A binder at this site on CheD, a probable chemoreceptor glutamine deamidase from an unclassified member of the Spirochaetota, had to satisfy several kinds of chemistry at once. The surface was built largely from loops, and it mixed greasy side chains that favor burial with charges and backbone groups that are costly to take out of water. The binder was a 124-residue nanobody, numbered here sequentially along the chain, as is the target. All structures and outcomes came from computational prediction, and real binding may differ.

Target sequence: MAFELINVGIADYGVSRSPDILRTILGSCVGICIYDPQSKIGGLSHIMLPTSKREYVNIRKYADTAIPAMLLDMEKMGCSRNSLIAKITGGATMFKHTENSLMGDIGKNNITTVRKILTNLGIKIVAEDVGGDYGRTIDFYLETGEVKIKTIGKETKII

Starting nanobody: EVQLVESGGGVVQPGRSLRLSCAASGFTIDSYVMHWVRQAPGKGLEWIGNIIDPDYIYYNPSLKSLVTISRDDSTNTLYLQMNSLRAEDTAIYYCARDDGGFLYLEYLLLSAYWGKGTLVTVSS

Here is the predicted structure of the unmutated complex.
């Protein structure tokens, strides 16, 4: 059975179904994995910022616009809104060397806003791997709903 | 094809101002974190700052009063304005595209797209 490895770039999202794998690389940005276990449809959103402050921007860049847009695309593929679960990861504080505290707050603010949005949409977050001071490569396996997290110098984690 | 082309370098006298440009092609700069980094002769890389969008611009605290980062999305161009230049600001100035989102300098070396740089020489 052939699968496709789909790279989701920064400020973008992808949707697909089993047996595909959605991949992204995260620093202070947040990866939002939304999954329908019944249809095995999922989406991975790689957001940069928590909220849009301007008109006519890339809606996939911001949590408050990207998550609703991705859900709409998932529903068009046939997923059930009531069966959706979420896993979130990323949101690291990456600027140890420059010691810029304002940059550190962005990862935290992203995570806080993503939690709020998912709660308001009634989507349960069933796993998180957030924060820290390291980058993550994640593979979201649509066959199983598992998120495999690879971090330099650490053992691979599955959530 | 991704390209980053810095320009605007040259020889300037101390105390003067200079604006560097980074013309991007093959991608939209609004969709990425864009960085300015410099390397003085015989020194390591020094992060100057980045821009995520016009409301989220961050600077190296030691340079914050001397530099301004901006961009023009209609021309897909990133800018670095430098004021009150000093001899110690002599360096090759690079722009870089950050694919991982807010990666610090060591991760930028591994995963970012870099321009070729533009040389700024501050001399009397």
């Amino acid at each position: 059975m052939a699968f496709e490895l789909i790279n989701v770039g920064i400020a973008d999202y992808g949707v697909s179904r089993s047996p595909d794998i959605l991949r992204t690389i995260l620093g202070s940005c947040v990866g939002i994995c939304i999954y329908d276990p019944q249809s095995k449809i999922g989406g991975l959103s790689h957001i940069m910022l928590p909220t849009s402050k301007r008109e006519y921007v890339n809606i996939r860049k911001y949590a408050d616009t990207a998550i609703p847009a991705m859900l709409l695309d998932m529903e068009k593929m046939g997923c059930s809104r009531n069966s959706l679960i979420a896993k979130i990861t990323g949101g690291a504080t990456m600027f140890k060397h420059t010691e810029n505290s304002l940059m550190g707050d962005i990862g935290k603010n992203n995570i806080t806003t993503v939690r709020k949005i998912l709660t308001n949409l009634g989507i349960k977050i069933v796993a998180e791997d957030v924060g820290g001071d390291y980058g993550r490569t994640i593979d979201f396996y649509l066959e199983t709903g598992e998120v495999k997290i690879k971090t330099i110098g650490k053992e691979t984690k599955i959530i | 094809e991704v390209q980053l082309v810095e320009s605007g370098g040259g020889v300037v006298q101390p105390g003067r101002s200079l604006r560097l440009s980074c013309a991007a092609s093959g991608f939209t700069i609004d969709s990425y974190v864009m960085h300015w980094v410099r390397q003085a002769p015989g020194k390591g890389l020094e992060w100057i700052g980045n821009i995520i969008d016009p409301d989220y611009i961050y600077y190296n605290p030691s340079l914050k009063s001397l530099v301004t980062i901006s961009r023009d999305d209609s021309t897909n161009t990133l800018y670095l304005q430098m004021n009150s230049l000093r001899a110690e600001d002599t360096a090759i100035y690079y722009c870089a595209r950050d694919d991982g989102g807010f990666l610090y300098l060591e991760y930028l070396l591994l995963s970012a797209y870099w321009g070729k740089g533009t040389l700024v020489t501050v001399s009397s």

In the starting model, Asp30 of CDR1 formed a salt bridge with target Lys61, while Ile52 and Asp53 of CDR2 met target Met48, Leu49, Lys61 and Tyr62. In CDR3, Gly100 and Gly101 paired their backbone with that of target Gly27 and Ser28. Each step altered the best design so far, which I call the parent, and was judged against it.

The first step, D30L, seemed to leave predicted affinity lower. Binder Asp30 had held target Lys61 through both the salt bridge and a backbone hydrogen bond. Leucine cannot pair with a charge, which may explain the loss, but the variant could not be placed reliably enough to read its contacts.

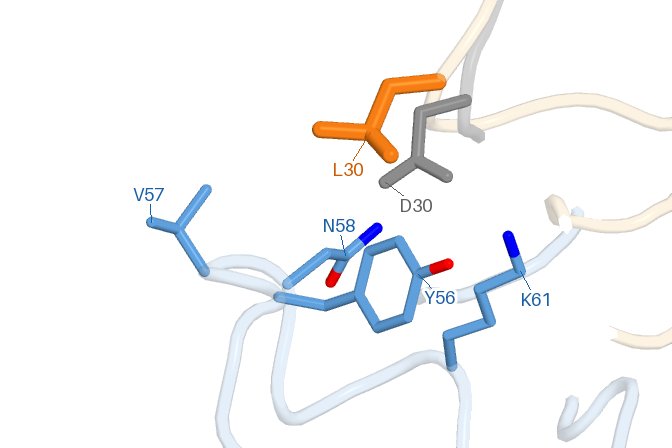
D30L is shown near target Asn58 and Lys61, with the old side chain gray, the new one orange and target residues blue. The close-ups each come from a single predicted structure, whose polar contacts are dashed; a bond that most other predictions lack is treated as absent in the text.

The sequence containing Y58Q was predicted to bind more tightly and became the parent. The CDR2 tyrosine had rested against target Met103 and Ile106, whereas glutamine only grazed target Thr98 and Gly104. Binder Tyr107 also lost its contact with target Met94, so the contacts did not explain the gain.

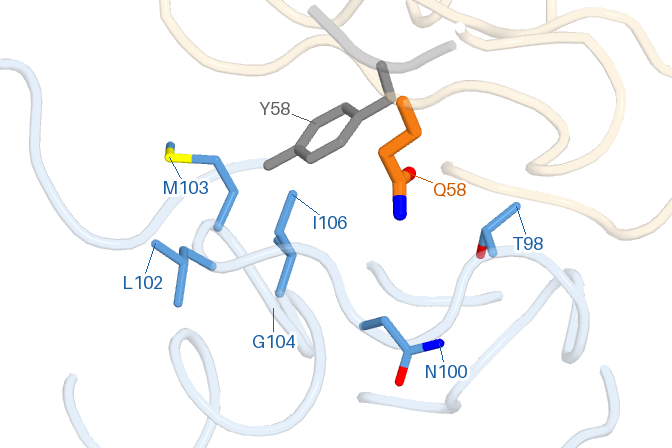
Y58Q is shown with target Thr98, Met103, Gly104 and Ile106.

With Y56N in place, the binder was expected to bind about as well, and the parent stood. The CDR2 ring had covered target Leu49, Met103 and Ile106, of which asparagine kept only Leu49. Meanwhile binder Phe102 exchanged target Ser28 for Ile25 and Gly135, perhaps offsetting the lost surface.

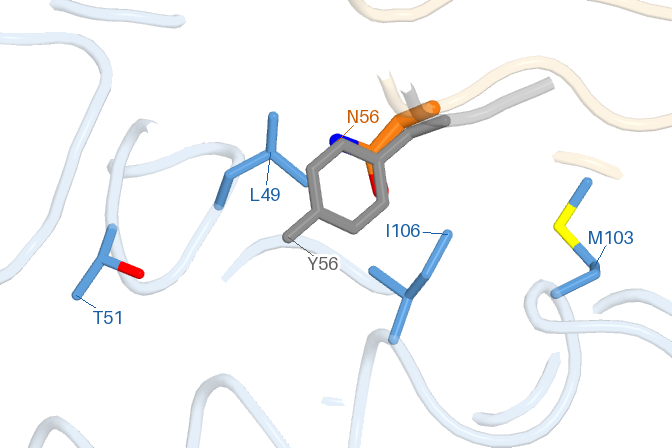
Y56N is shown beside target Leu49, Met103 and Ile106.

L103T, in CDR3, appeared to leave computed affinity where it was and was not kept. Leucine had lightly brushed target Ile25 through Gly27, Met94 and Phe95, while threonine settled against Phe95. Binder Phe102 moved from target Ser28 onto Ile25 through Gly27, with no evident net benefit.

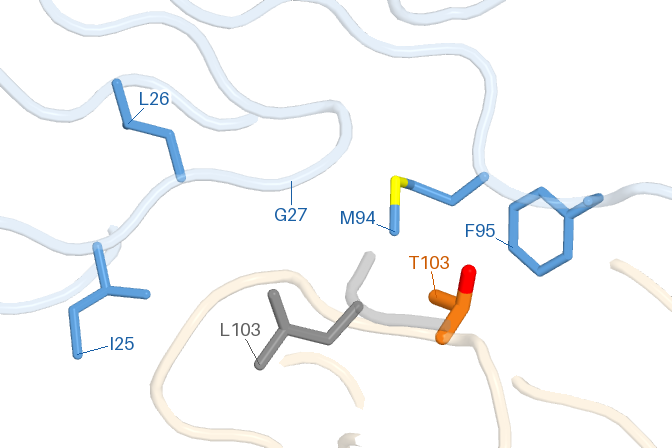
L103T is shown among target Ile25, Leu26, Gly27, Met94 and Phe95.

The sequence containing D99F bound more loosely in the model and was dropped. Asp99 of CDR3 had made only glancing contact with target Ile10 and His46, and phenylalanine lay against target Ile25. The added packing did not account for a loss, although a bulky ring might have disturbed the loop just ahead of its backbone pairing.

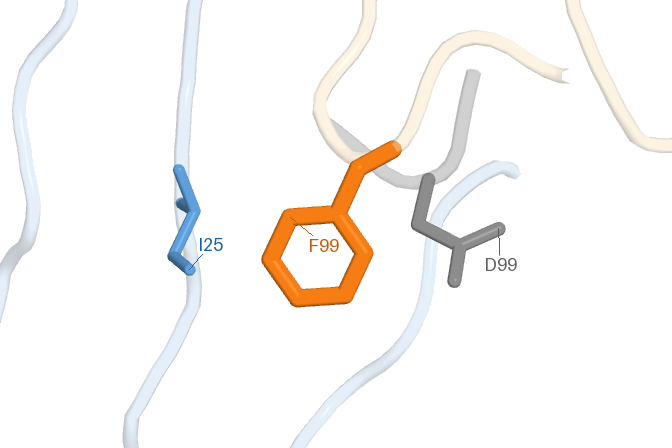
D99F is shown next to target Ile25.

With G101N in place, predicted binding was about the same, so glycine stayed. Its backbone hydrogen bonds to target Gly27 and Ser28 gave way to faint contact with target Ile25 through Gly27, and binder Trp47 and Tyr107 lost packing. New contacts may have compensated: binder Gln58 reached target Leu102, and binder Leu103 reached target Gly27 and Tyr134.

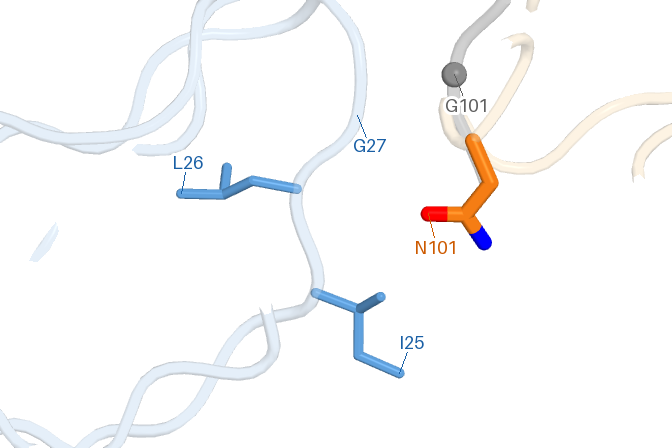
G101N is shown near target Ile25, Leu26 and Gly27, with the old binder superimposed on the new pose.

Y104V seemed to leave modelled affinity about unchanged and was set aside. The CDR3 tyrosine had leaned on target Met94, which valine hardly reached. I inferred that this aromatic contact contributed little.

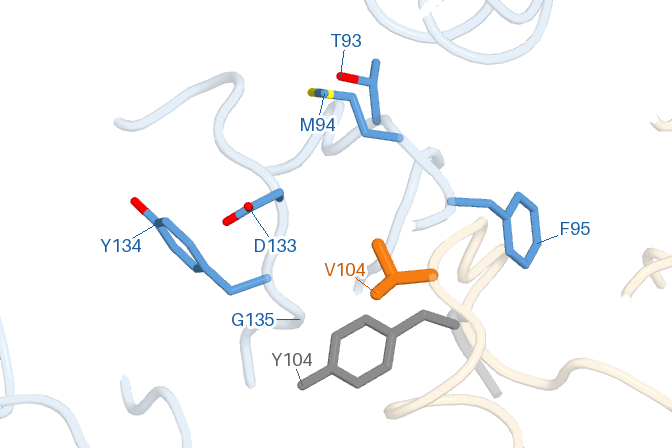
Y104V is shown with target Met94, Phe95 and Tyr134.

The sequence containing S31N was computed to bind more tightly and was carried forward. The CDR1 serine had only skimmed target Ile10, Ala11, Met48 and Asn58. Asparagine packed against target Asn58 and hydrogen-bonded to it, suggesting that the longer amide reached a partner the hydroxyl could not. A new salt bridge from framework Asp73 to target Arg54 may also have helped, though binder Phe102 left target Ser28.

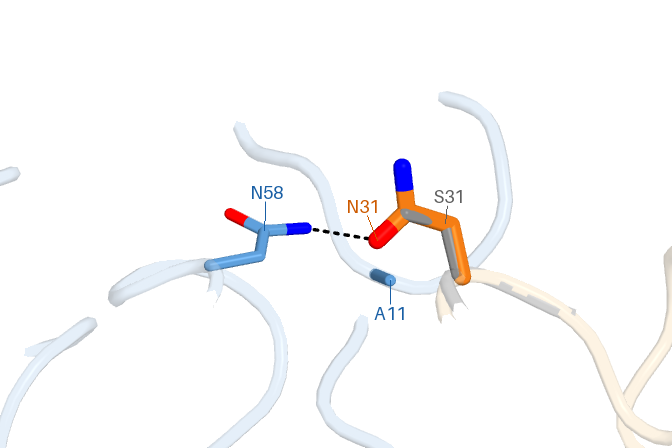
S31N is shown beside target Ala11 and Asn58.

With L103T in place on this new parent, the binder was predicted to bind better, and the substitution was kept. Here leucine had lain against target Ala92, Asp133 and Tyr134. Threonine instead met target Phe95, and binder Gly101 gained a backbone hydrogen bond to target Ser28. The same substitution had been neutral before S31N, so its value apparently depended on how the rest of the binder sat.

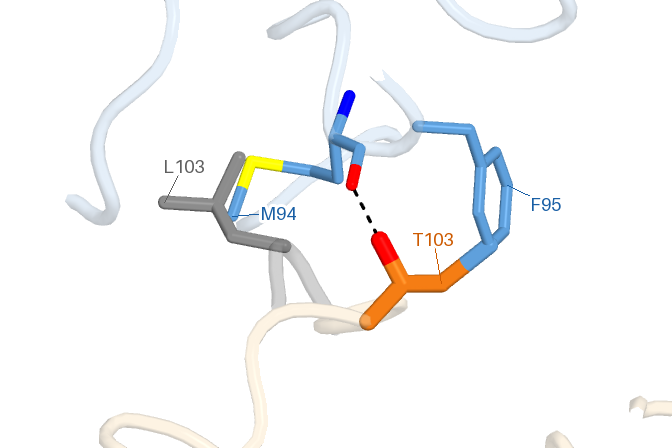
L103T is shown near target Met94 and Phe95, with the old binder superimposed on the new pose.

N50L and G100A together appeared to raise predicted affinity, and both entered the parent. Asn50 of CDR2 had lacked a consistent partner, whereas leucine found the nonpolar ring of target Phe95. Gly100 had hydrogen-bonded to the backbone of target Gly27 and Ser28; alanine kept the Gly27 bond and added packing against target Ile25 and Leu26, as binder Phe102 left the latter. Both substitutions plausibly buried more hydrophobic surface, but their contributions could not be separated.

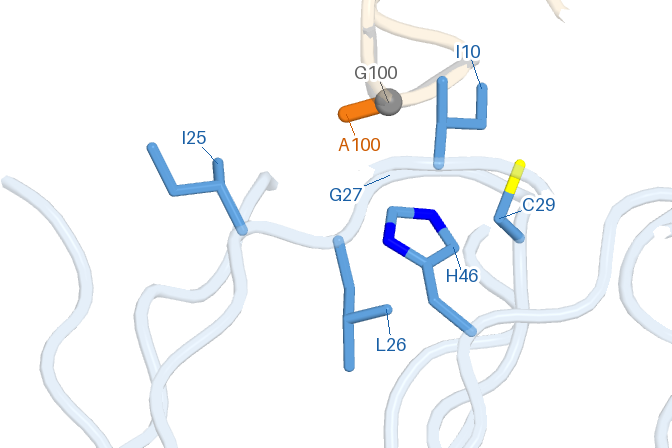
G100A is shown with target Ile25, Leu26, Gly27 and Cys29.

The sequence containing D53M was predicted to bind far more loosely and was discarded. Methionine preserved the contact with target Leu49 but lost the aspartate's hydrogen bond to target Tyr62. Next door, binder Ile52 lost its packing against target Met48 and its backbone bond to target Lys61, and binder Asp30 lost a salt bridge to target Arg54. Fresh contacts with target Met94 and Ser101 evidently did not make up for this.

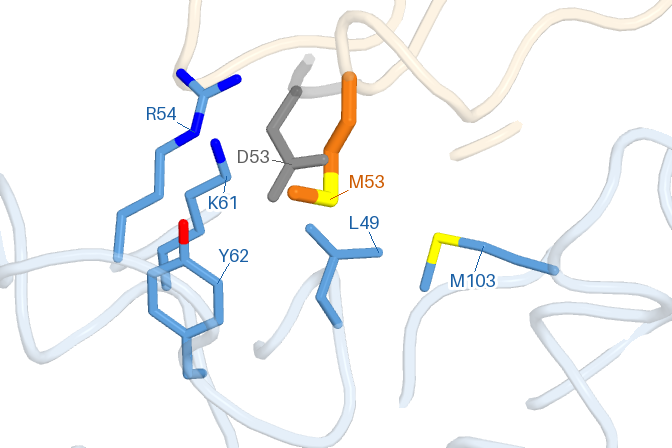
D53M is shown among target Leu49, Arg54, Lys61 and Tyr62.

With D53P in place, the binder was expected to bind far worse, and aspartate remained. Proline made a backbone hydrogen bond to target Lys61 but gave up target Leu49 and Tyr62, and the same contacts of binder Ile52 and Asp30 disappeared. Such similar losses from two unlike residues suggested that the carboxylate helped organize this whole patch.

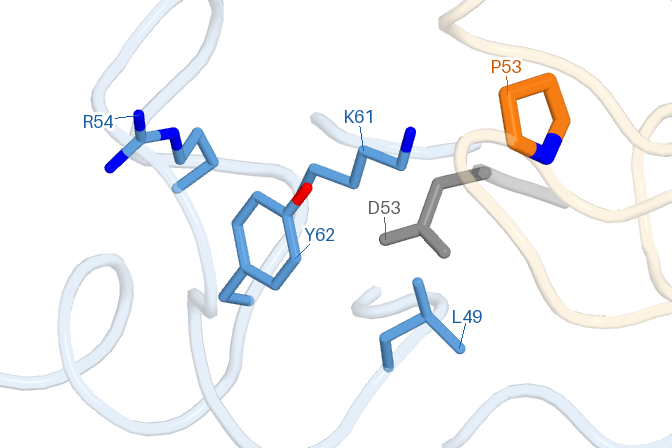
D53P is shown among target Leu49, Arg54, Lys61 and Tyr62.

T103V seemed to leave computed affinity where it was, so the parent was retained. In this parent, threonine lay against target Met94. The similarly shaped valine added target Ala92, Thr93, Asp133 and Tyr134 and a backbone bond to target Phe95, while framework Pro61 left target Thr98. A wider footprint thus brought no clear advantage.

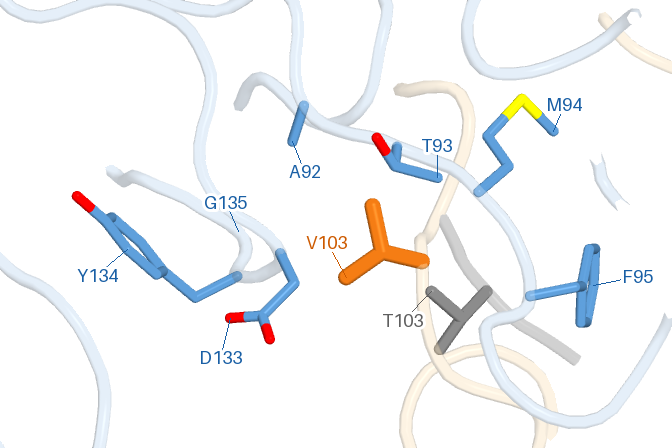
T103V is shown with target Ala92 through Phe95 and Asp133 through Gly135.

The sequence containing D30W and F102W bound more loosely in the model, and neither was kept. Binder Trp30 retained the backbone bond to target Lys61 but lost the salt bridges to target Arg54 and Lys61, and the ring at binder position 102 shifted from target Gly135 to Gly27. Binder Asp53 picked up a bridge to target Lys61, while binder Asp73 lost its own to target Arg54. This step alone could not apportion the loss.

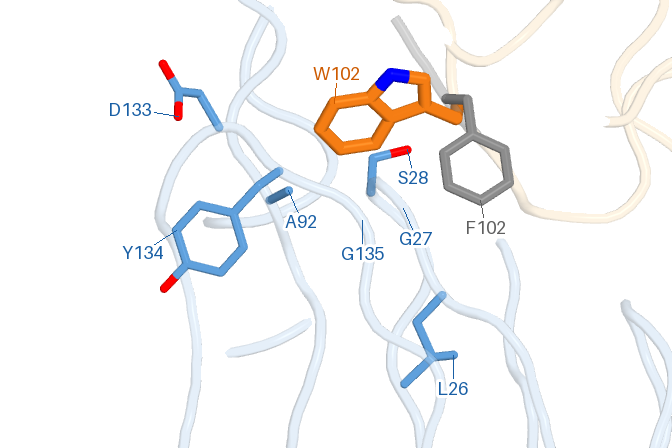
F102W is shown near target Gly27, Ser28, Tyr134 and Gly135.

With T103A in place, predicted binding was much the same, and threonine stayed. Alanine touched target Asp133 instead of Met94, and binder Tyr56 lost a hydrogen bond to the backbone of target Gly104. Taken with valine, this implied that neither the hydroxyl nor the branching of threonine was essential.

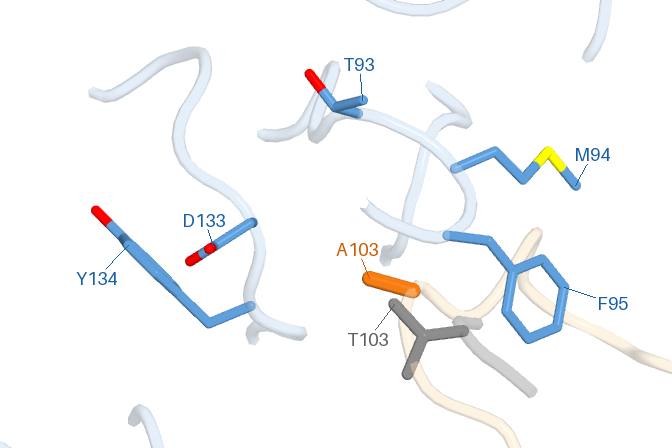
T103A is shown beside target Met94, Phe95 and Asp133.

D30W on its own appeared to lower predicted affinity and was rejected. Again the backbone bond to target Lys61 survived, both salt bridges went, and binder Asp53 paired with that lysine. Binder Ile52 also lost target Met48, and binder Tyr56 its bond to target Gly104. D30W therefore needed no help from F102W to cause a loss, and alongside D30L it argued for a negative charge here.

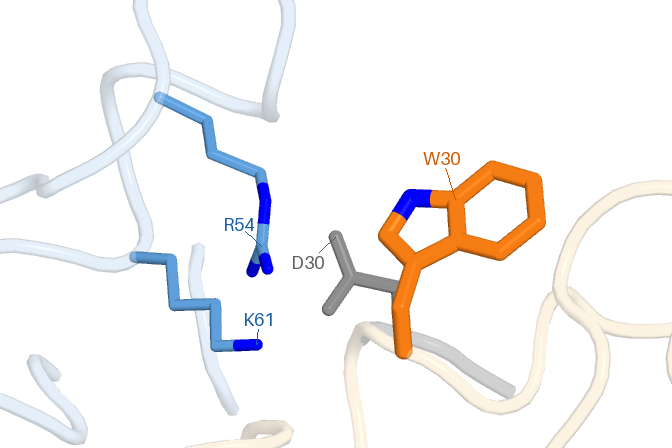
D30W is shown with target Arg54 and Lys61.

The sequence containing Y104D was predicted to bind more tightly and was adopted. Tyrosine had rested on target Phe95, which aspartate scarcely touched. However, binder Thr103 gained packing against target Tyr134, and binder Tyr107 lay against target Gly135 and hydrogen-bonded to its backbone. The benefit may have come indirectly, through a reseating of CDR3. Simply removing the ring seemed an incomplete explanation, since valine had been neutral, albeit in an earlier parent.

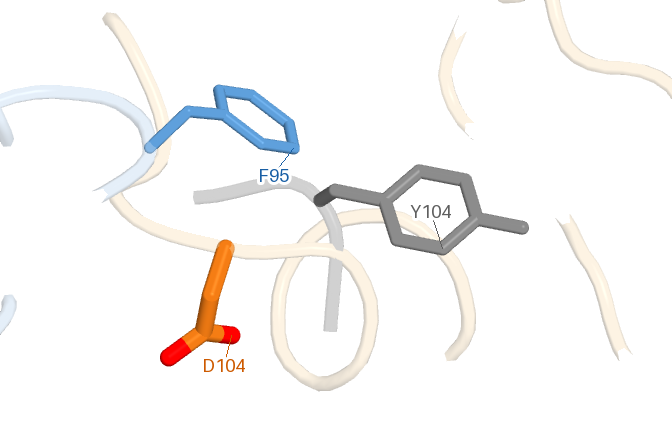
Y104D is shown next to target Phe95.

The best design overall carried S31N, N50L, Y58Q, G100A, L103T and Y104D. It was predicted to bind far better than the starting nanobody, and its interface was modelled with confidence.

Final nanobody: EVQLVESGGGVVQPGRSLRLSCAASGFTIDNYVMHWVRQAPGKGLEWIGLIIDPDYIQYNPSLKSLVTISRDDSTNTLYLQMNSLRAEDTAIYYCARDDAGFTDLEYLLLSAYWGKGTLVTVSS

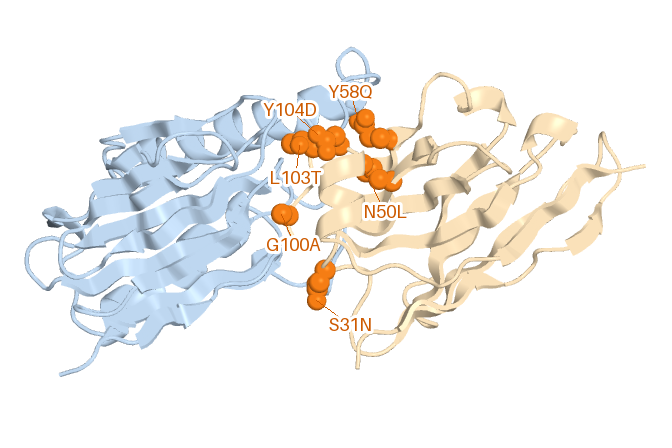
The final complex is shown with the target pale blue, the binder pale orange and the side chains that differ from the start as orange spheres.

Taken together, the predictions favored acidic and polar side chains facing the target's basic patch: binder Asp30 for target Arg54 and Lys61, binder Asp53 for target Tyr62, and binder Asn31 for target Asn58. Around these they favored nonpolar cover, with binder Ile52 over target Met48 and Leu49, and binder Trp47 and Leu50 finishing against target Phe95 and Met94. In CDR3, the small Ala100 and Gly101 paired with the backbone of target Gly27 through Cys29, though Ala100 and Leu50 were only tested together. Threonine, valine and alanine served about equally at binder position 103, while glutamine at 58 and aspartate at 104 were preferred to tyrosine despite little direct contact. The predictions argued most strongly against replacing binder Asp53 with methionine or proline, and also against trading binder Asp30 or Asp99 for a large hydrophobic side chain.